Side-chain substitutions in a minibinder against a DUF86 protein

The target is a DUF86 domain-containing protein from Herbaspirillum.

Target sequence: MLNSHAQDIASRYMLIVTRLAEMAGANLIVGDLVRAATRNCLVAMHAAGAECAEIRRWVGGLIGEHISSSAIPNARAMDTWVNARNHMEFLLFIEEHDELAGRAGFNAQRAKTFH

Starting binder sequence: MSEKEEAIAESTFNVVLLLVKFAFENGLFEQIFEILIELLKAFPSEIILKFLIKKVEEMEEEGEDDDDGDEGFIEFFKVFLEKLETDLEEEE

A model of the two together, with the target as the first chain:
């Protein structure tokens, strides 16, 4: 079960990526912004007590639902959401791997080098 | 600040820096301002805003090497952060 603070962080992230996707649809380059926002969301949700499995389920579900809707009429906007999902999955994979190896992950210096 | 707060603050500064640069370069001030408001509402805004202001002041000190272009951006960033602080306080 995902706590309400983490849910609020995820909801605001979804709004941010929606606006970034709109900018991509207008031919602006937003890839670095998408990646930075995704990392910020995951770091914040993890700091709020969410486990990687919870983050994947909640945020991945929100993005997946959004991608599955036919409301994304632009290929650049779609690419933005796909990139957000892919980057989230990459960051969670790295964090889970660090946790299995007993390393600090998001909480410490390792998070500073995470892209 | 705690280790968790520092991690949030550092990642938040990176997002804010990229967004403000994007606004400065593309003239999308209102749209980026709205994104920044939503971003900062997710956190204890006073602590994060103080951290961001301190980071911009550090950038200003490092920019004393004669580079007039960077002065324009830094002044813009400072004004933008002050506007954000004011607007976030009004949402009490």
């Amino acid at each position: 079960m995902l706590n309400s603070h983490a849910q609020d962080i995820a909801s605001r992230y979804m709004l941010i990526v929606t606006r970034l996707a709109e900018m991509a649809g207008a031919n602006l380059i937003v890839g670095d912004l998408v990646r930075a926002a995704t990392r910020n969301c995951l770091v914040a949700m993890h700091a709020a007590g969410a486990e990687c499995a919870e983050i994947r389920r909640w945020v991945g579900g929100l993005i997946g639902e959004h991608i599955s809707s036919s409301a994304i009429p632009n290929a650049r906007a779609m690419d933005t959401w796909v990139n957000a999902r892919n980057h989230m999955e990459f960051l969670l994979f790295i964090e889970e791997h660090d946790e299995l190896a007993g390393r600090a992950g998001f909480n410490a210096q390792r998070a500073k080098t995470f892209h | 600040m705690s280790e968790k707060e520092e991690a949030i603050a550092e990642s938040t500064f990176n997002v804010v820096l990229l967004l403000v640069k994007f606004a400065f370069e593309n003239g999308l001030f209102e749209q980026i301002f709205e994104i920044l408001i939503e971003l900062l509402k997710a956190f204890p805004s006073e602590i994060i805003l103080k951290f961001l202001i301190k980071k911009v002041e550090e950038m200003e000190e490092e920019g004393e090497d004669d580079d007039d272009g960077d002065e324009g951006f830094i002044e813009f960033f400072k004004v933008f952060l002050e506007k954000l602080e004011t607007d976030l306080e009004e949402e009490e």

All structures and binding effects described here are computed rather than measured, and they may be mistaken.

The first trial changes Ile35 to Asp in the second helix of the starting binder, which serves as the template. The isoleucine rests against the target's Ile16 and Arg19. The Asp35 variant looks like a far worse binder in the prediction and cannot be placed reliably on the target, so the template stays. Although Arg19 offers an opposite charge, the likely problem is that a short carboxylate removes nonpolar surface and is costly to strip of water beside Ile16.

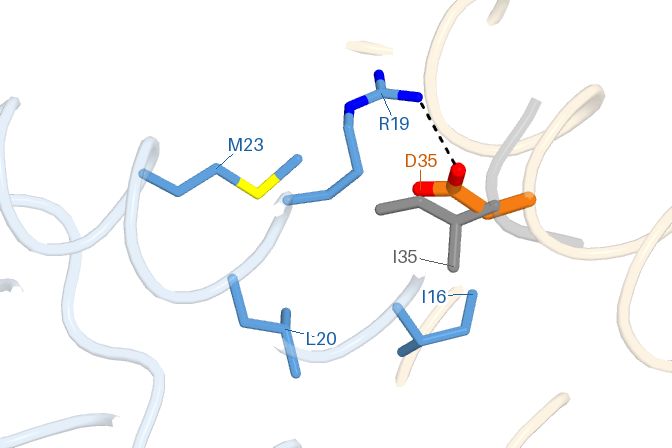
Ile35 to Asp near the target's Ile16, Arg19, Leu20 and Met23, with the old side chain gray, the new one orange and target residues blue. Dashes in these pictures mark polar contacts in a single prediction; the text follows the consensus of the predictions, so the two can differ.

The next trial changes Ala7 to Leu in the binder's first helix, where the alanine only grazes the target's Val43 and Phe106. Predicted binding goes up, and the variant becomes the template. The leucine reaches the target's Gly105, probably covering surface that a methyl group leaves open.

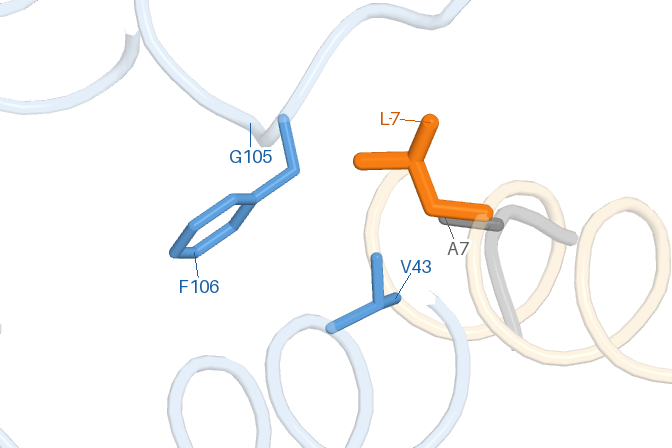
Ala7 to Leu, with the target's Val43, Gly105 and Phe106.

Phe43 to Ser alters a binder loop residue that leans on the target's Ala44. The substitution seems inconsequential for predicted binding and is not kept. Serine makes no lasting contact, but the binder's Ile8 now meets Ala44, which may make up for the missing ring.

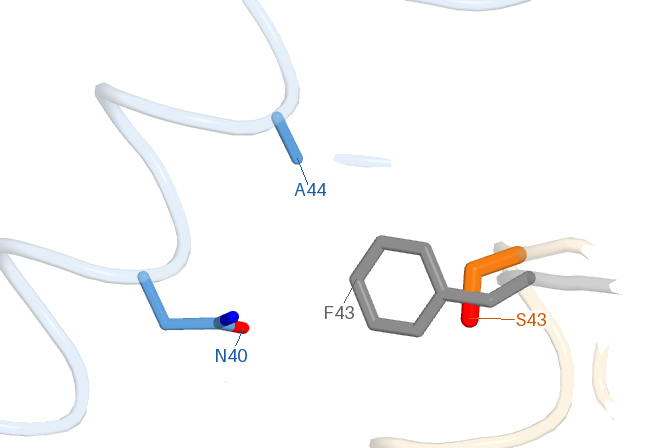
Phe43 to Ser, with the target's Asn40 and Ala44.

Thr12 to Ile replaces a first-helix residue that hydrogen-bonds to the target's Asn40. The computed result is a large loss in affinity, and the threonine stays. Isoleucine hardly reaches Asn40, and the binder's Ser11, Leu18 and Phe22 each lose some packing, although its Leu28 meets the target's Leu28. Both side chains are β-branched, so the likely cause is the missing hydroxyl, perhaps compounded by the extra bulk.

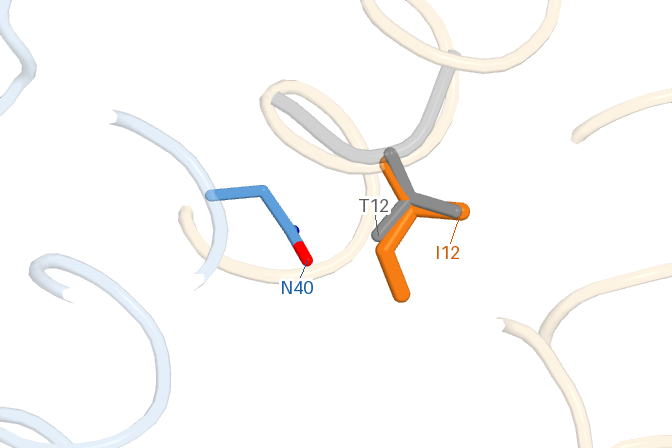
Thr12 to Ile, with the target's Asn40.

Leu39 to Gly removes a second-helix side chain that lies against the target's Ile16. This is predicted to hurt binding badly and is dropped. Glycine keeps only a trace of the contact. It probably leaves a hollow in the hydrophobic packing, and its flexibility may also weaken the helix.

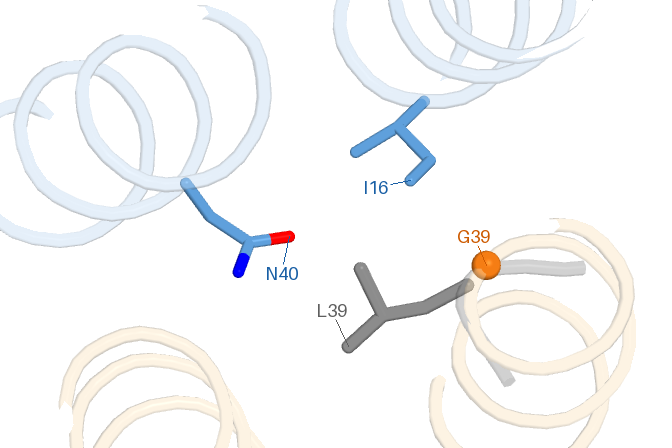
Leu39 to Gly, with the target's Ile16 and Asn40.

Val15 to Thr puts a hydroxyl on a first-helix residue that touches the target's Ala36 and Asn40. In modelled binding, the variant is on par with the template, which is retained. Threonine stays against Ala36 and hydrogen-bonds to its backbone, while packing is lost at the binder's Ser11 and Leu18 and gained at its Ile35 and Glu38. The near-identical shape and the new bond plausibly offset the cost of a polar group here.

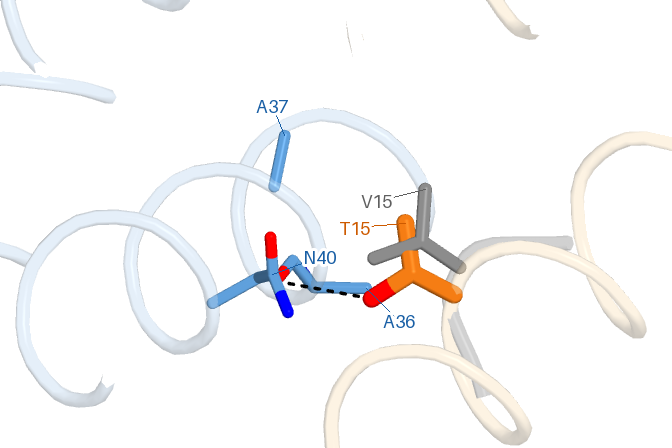
Val15 to Thr, with the target's Ala36, Ala37 and Asn40.

Leu39 to Gln returns to the binder leucine beside the target's Ile16. The Gln39 variant is predicted to be a much poorer binder and is set aside. Glutamine still touches Ile16 and even hydrogen-bonds to the target's Asn40, while the binder's Ala42 meets the target's Arg12. Together with the glycine result, this suggests that the site needs nonpolar bulk, for which an added hydrogen bond is no replacement.

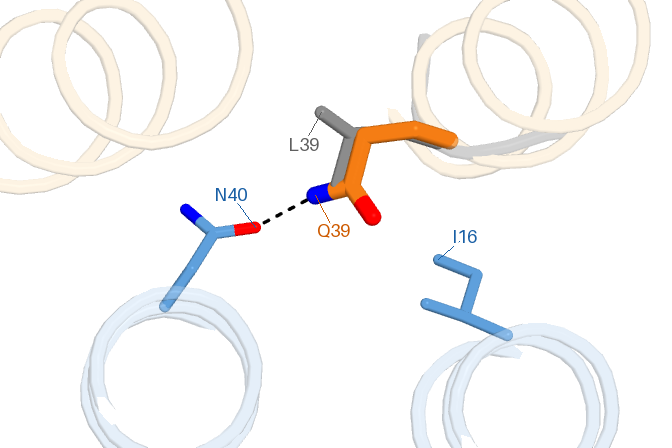
Leu39 to Gln, with the target's Ile16 and Asn40.

Ile8 to Val shortens a first-helix side chain that contacts the target's Ala47. Computed binding rises, and Val8 joins Leu7 in the template. The valine sits against the target's Val43 and Ala44 instead, and the binder's Ile35 gains contact with the target's Met23. One carbon fewer may let the helix settle more comfortably.

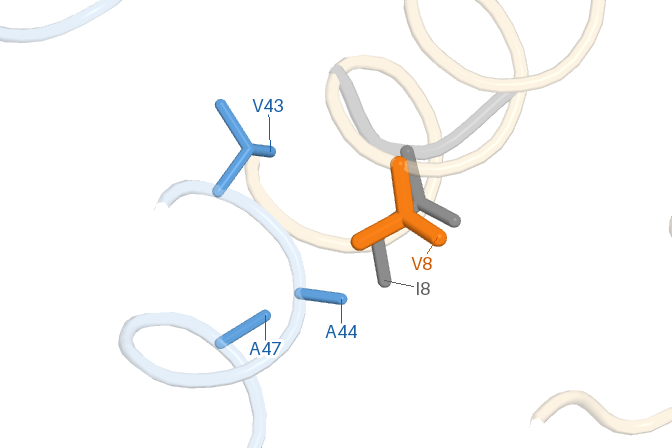
Ile8 to Val, with the target's Val43, Ala44 and Ala47.

The following trial combines Ser11 to Thr, Ala42 to Met and Asp87 to Phe. Ser11 touches and hydrogen-bonds to the target's Asn40, Ala42 touches the target's Ile9, and Asp87, in the fourth helix, has no regular partner on the target. The combination appears favorable to predicted binding, and all three substitutions enter the template. Thr11 keeps the hydrogen bond and adds contact with the target's Arg39. Met42 spreads over the target's Ile9, Arg12 and Tyr13, with a backbone hydrogen bond to His5, while Phe87 stays out of the interface. The binder's Leu7 and Glu38 also gain contacts, and its Ile35 loses the target's Met23. Broader packing is a plausible explanation, but no single substitution can be credited.

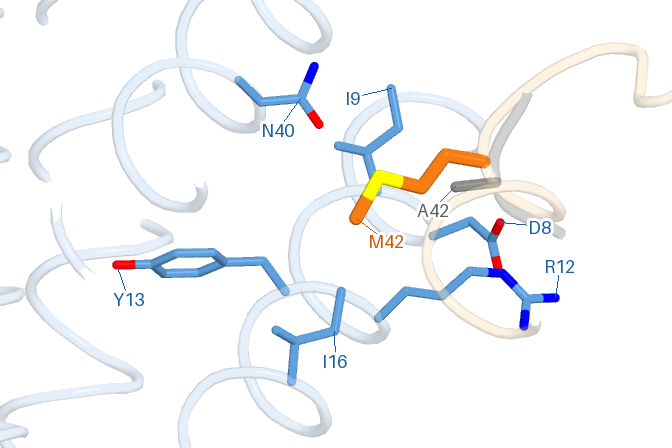
Ala42 to Met, with the target's Asp8, Ile9, Arg12, Tyr13, Ile16 and Asn40.

Leu19 to Ala trims a first-helix residue that rests on the target's Leu33. The prediction points to a gain in affinity, and Ala19 is carried forward. Alanine scarcely touches Leu33, yet the binder's Leu18, Ile35 and Phe43 pick up the target's Asp32, Leu20 and His5, respectively. The leucine may have been propping the surfaces apart, so that giving up one contact improves the fit elsewhere.

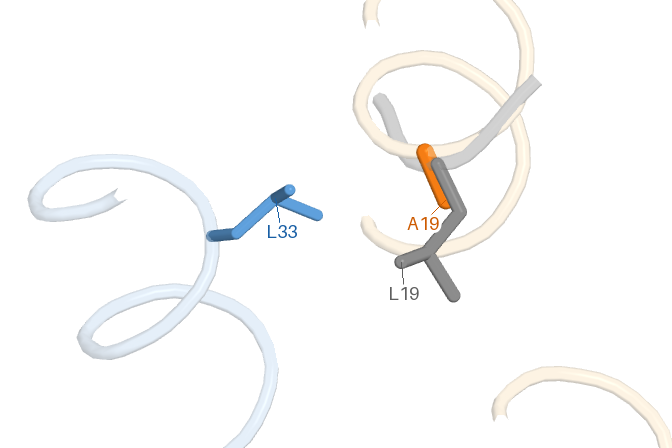
Leu19 to Ala, with the target's Leu33.

Glu10 to Gln removes a charge from a first-helix position with no persistent target contact. This seems not to matter for predicted binding, and Glu10 remains. The glutamine merely brushes the target's Ala111 and Lys112, probably too lightly to count.

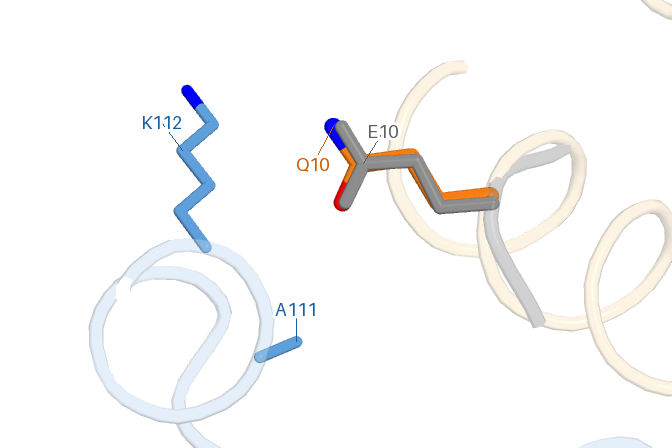
Glu10 to Gln, with the target's Ala111 and Lys112.

Another trial joins Leu7 to Phe, Ala19 to Ile and Glu38 to Arg. In the template, Leu7 contacts the target's Val43, Ala19 lies at the edge of its Leu33, and Glu38 touches its Ile16 and forms a salt bridge with its Arg12. In expected binding, the variant is far inferior to the template and is discarded. No dependable complex emerges. Arg38 would put like charges where the salt bridge was, Ile19 restores bulk where trimming helped, and Phe7 may be too large, but their effects cannot be separated.

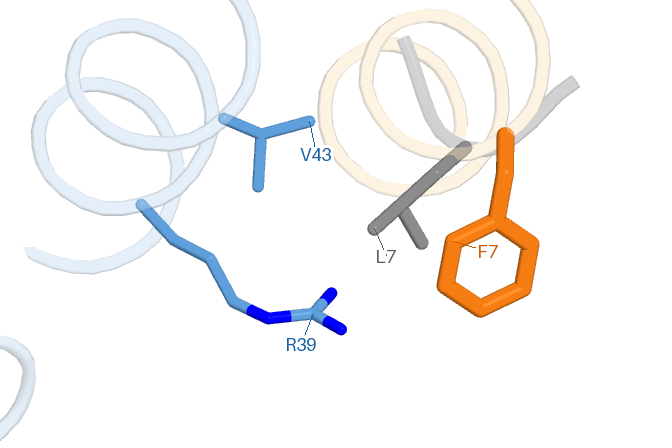
Leu7 to Phe, with the variant laid onto the template's pose beside the target's Arg39 and Val43.

Leu18 to Tyr, Phe22 to Leu and Phe43 to Gln are tried together. Leu18 touches the target's Asp32 and Leu33, Phe22 nestles among its Met23, Leu28, Val30 and Leu33, and Phe43 contacts its His5, Ile9, Ala44 and Ala47. The variant looks neither better nor worse in the prediction, and none of the three is kept. Tyr18 extends to the target's Ala36, Leu22 retains only Met23, and Gln43 just skims Ala44. The binder's Ala19 and Asn26 gain contact with the target's Leu33 and Leu28, respectively, so gains may be balancing the loss of the phenylalanines.

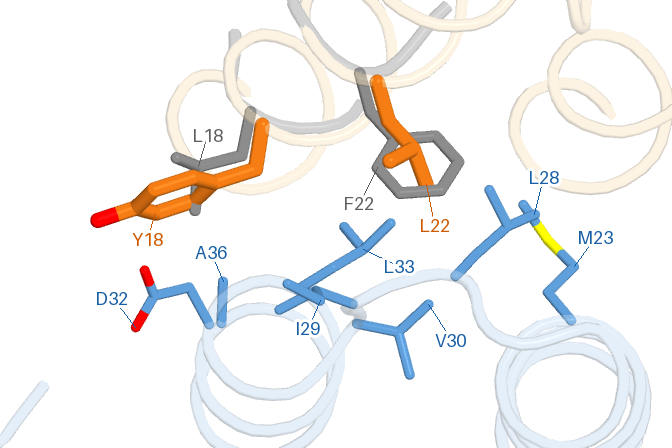
Phe22 to Leu and Leu18 to Tyr, with the target's Met23, Leu28, Ile29, Val30, Asp32, Leu33 and Ala36.

The next trial enlarges three binder residues with Val8 to Leu, Phe22 to Tyr and Ile35 to Phe. Val8 touches the target's Val43, Phe22 occupies the patch around its Met23 and Leu33, and Ile35 lies across its Ile16, Arg19 and Leu20. Predicted binding goes down sharply, and the template is unchanged. Leu8 adds the target's Ala44, and Phe35 loses its Arg19. Tyr22 hydrogen-bonds to the backbone of the target's Ile29 but keeps only Leu33 of its former partners. The binder's Ile32 and Glu38 lose packing, and its Met42 gains some while giving up the bond to the target's His5. The added bulk probably disturbs a close fit, though no one substitution can be blamed.

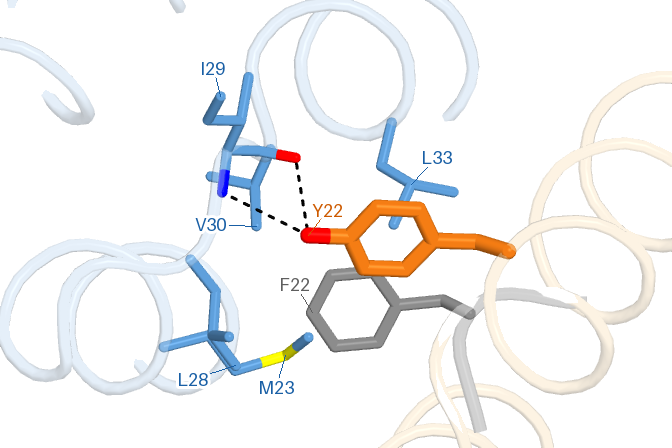
Phe22 to Tyr, with the target's Met23, Leu28, Ile29, Val30 and Leu33.

Gln31 to Glu adds a charge to a second-helix residue touching the target's Met23. It appears to have little bearing on computed binding and is not adopted. Glutamate keeps the contact, presumably through the carbon stem that the two residues share.

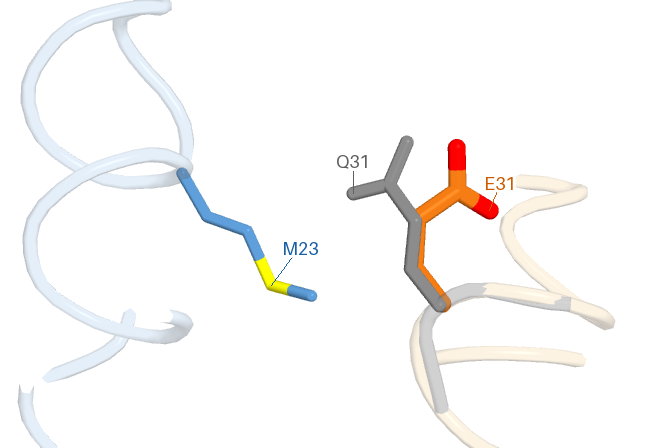
Gln31 to Glu, with the target's Met23.

Leu36 to Ile swaps isomers at a second-helix position that does not regularly touch the target. The prediction suggests no real difference in affinity, and Leu36 stays. Isoleucine likewise makes no lasting contact, which may explain the tolerance, although the binder's Glu38 gains contact with the target's Leu15.

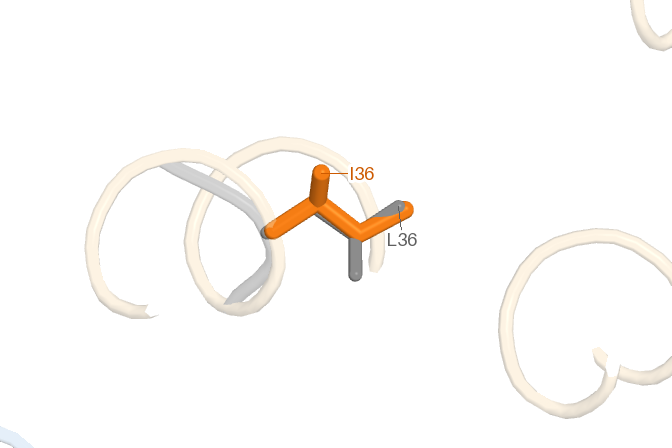
Leu36 to Ile, with no target residue close enough to be drawn.

The best design overall carries Ala7 to Leu, Ile8 to Val, Ser11 to Thr, Leu19 to Ala, Ala42 to Met and Asp87 to Phe. It is predicted to bind far better than the starting design, with a confidently modelled interface.

Final binder sequence: MSEKEELVAETTFNVVLLAVKFAFENGLFEQIFEILIELLKMFPSEIILKFLIKKVEEMEEEGEDDDDGDEGFIEFFKVFLEKLETFLEEEE

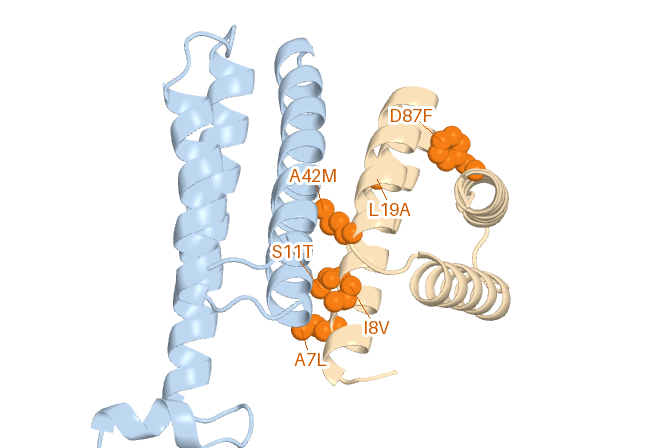
The final complex, with the target pale blue, the binder pale orange and the side chains that differ from the start as orange spheres.

Against this target, the predictions favor two binder helices presenting close-fitting nonpolar side chains around a small polar center. At that center, Thr12 and Thr11 hydrogen-bond to the target's Asn40, and the hydroxyl at position 12 appears especially valuable. The binder's Ile35 and Leu39 cover the target's Ile16, and the predictions favor keeping both aliphatic, avoiding aspartate at 35 and glycine or glutamine at 39.

The preferred size varies along the first helix, with leucine at 7 and valine at 8 near the target's Val43, valine or threonine at 15 against its Ala36, and only alanine at 19 beside its Leu33. The binder's Phe22 on the patch around the target's Met23, Met42 over its Ile9 and Tyr13, and Glu38 paired with its Arg12 also belong to the favored interface, though none is tested alone. Binder positions 10, 31, 36 and 43 tolerate the substitutions tried. Elsewhere, the predictions caution against enlarging several interface residues at once and against trading a good nonpolar fit for a hydrogen bond.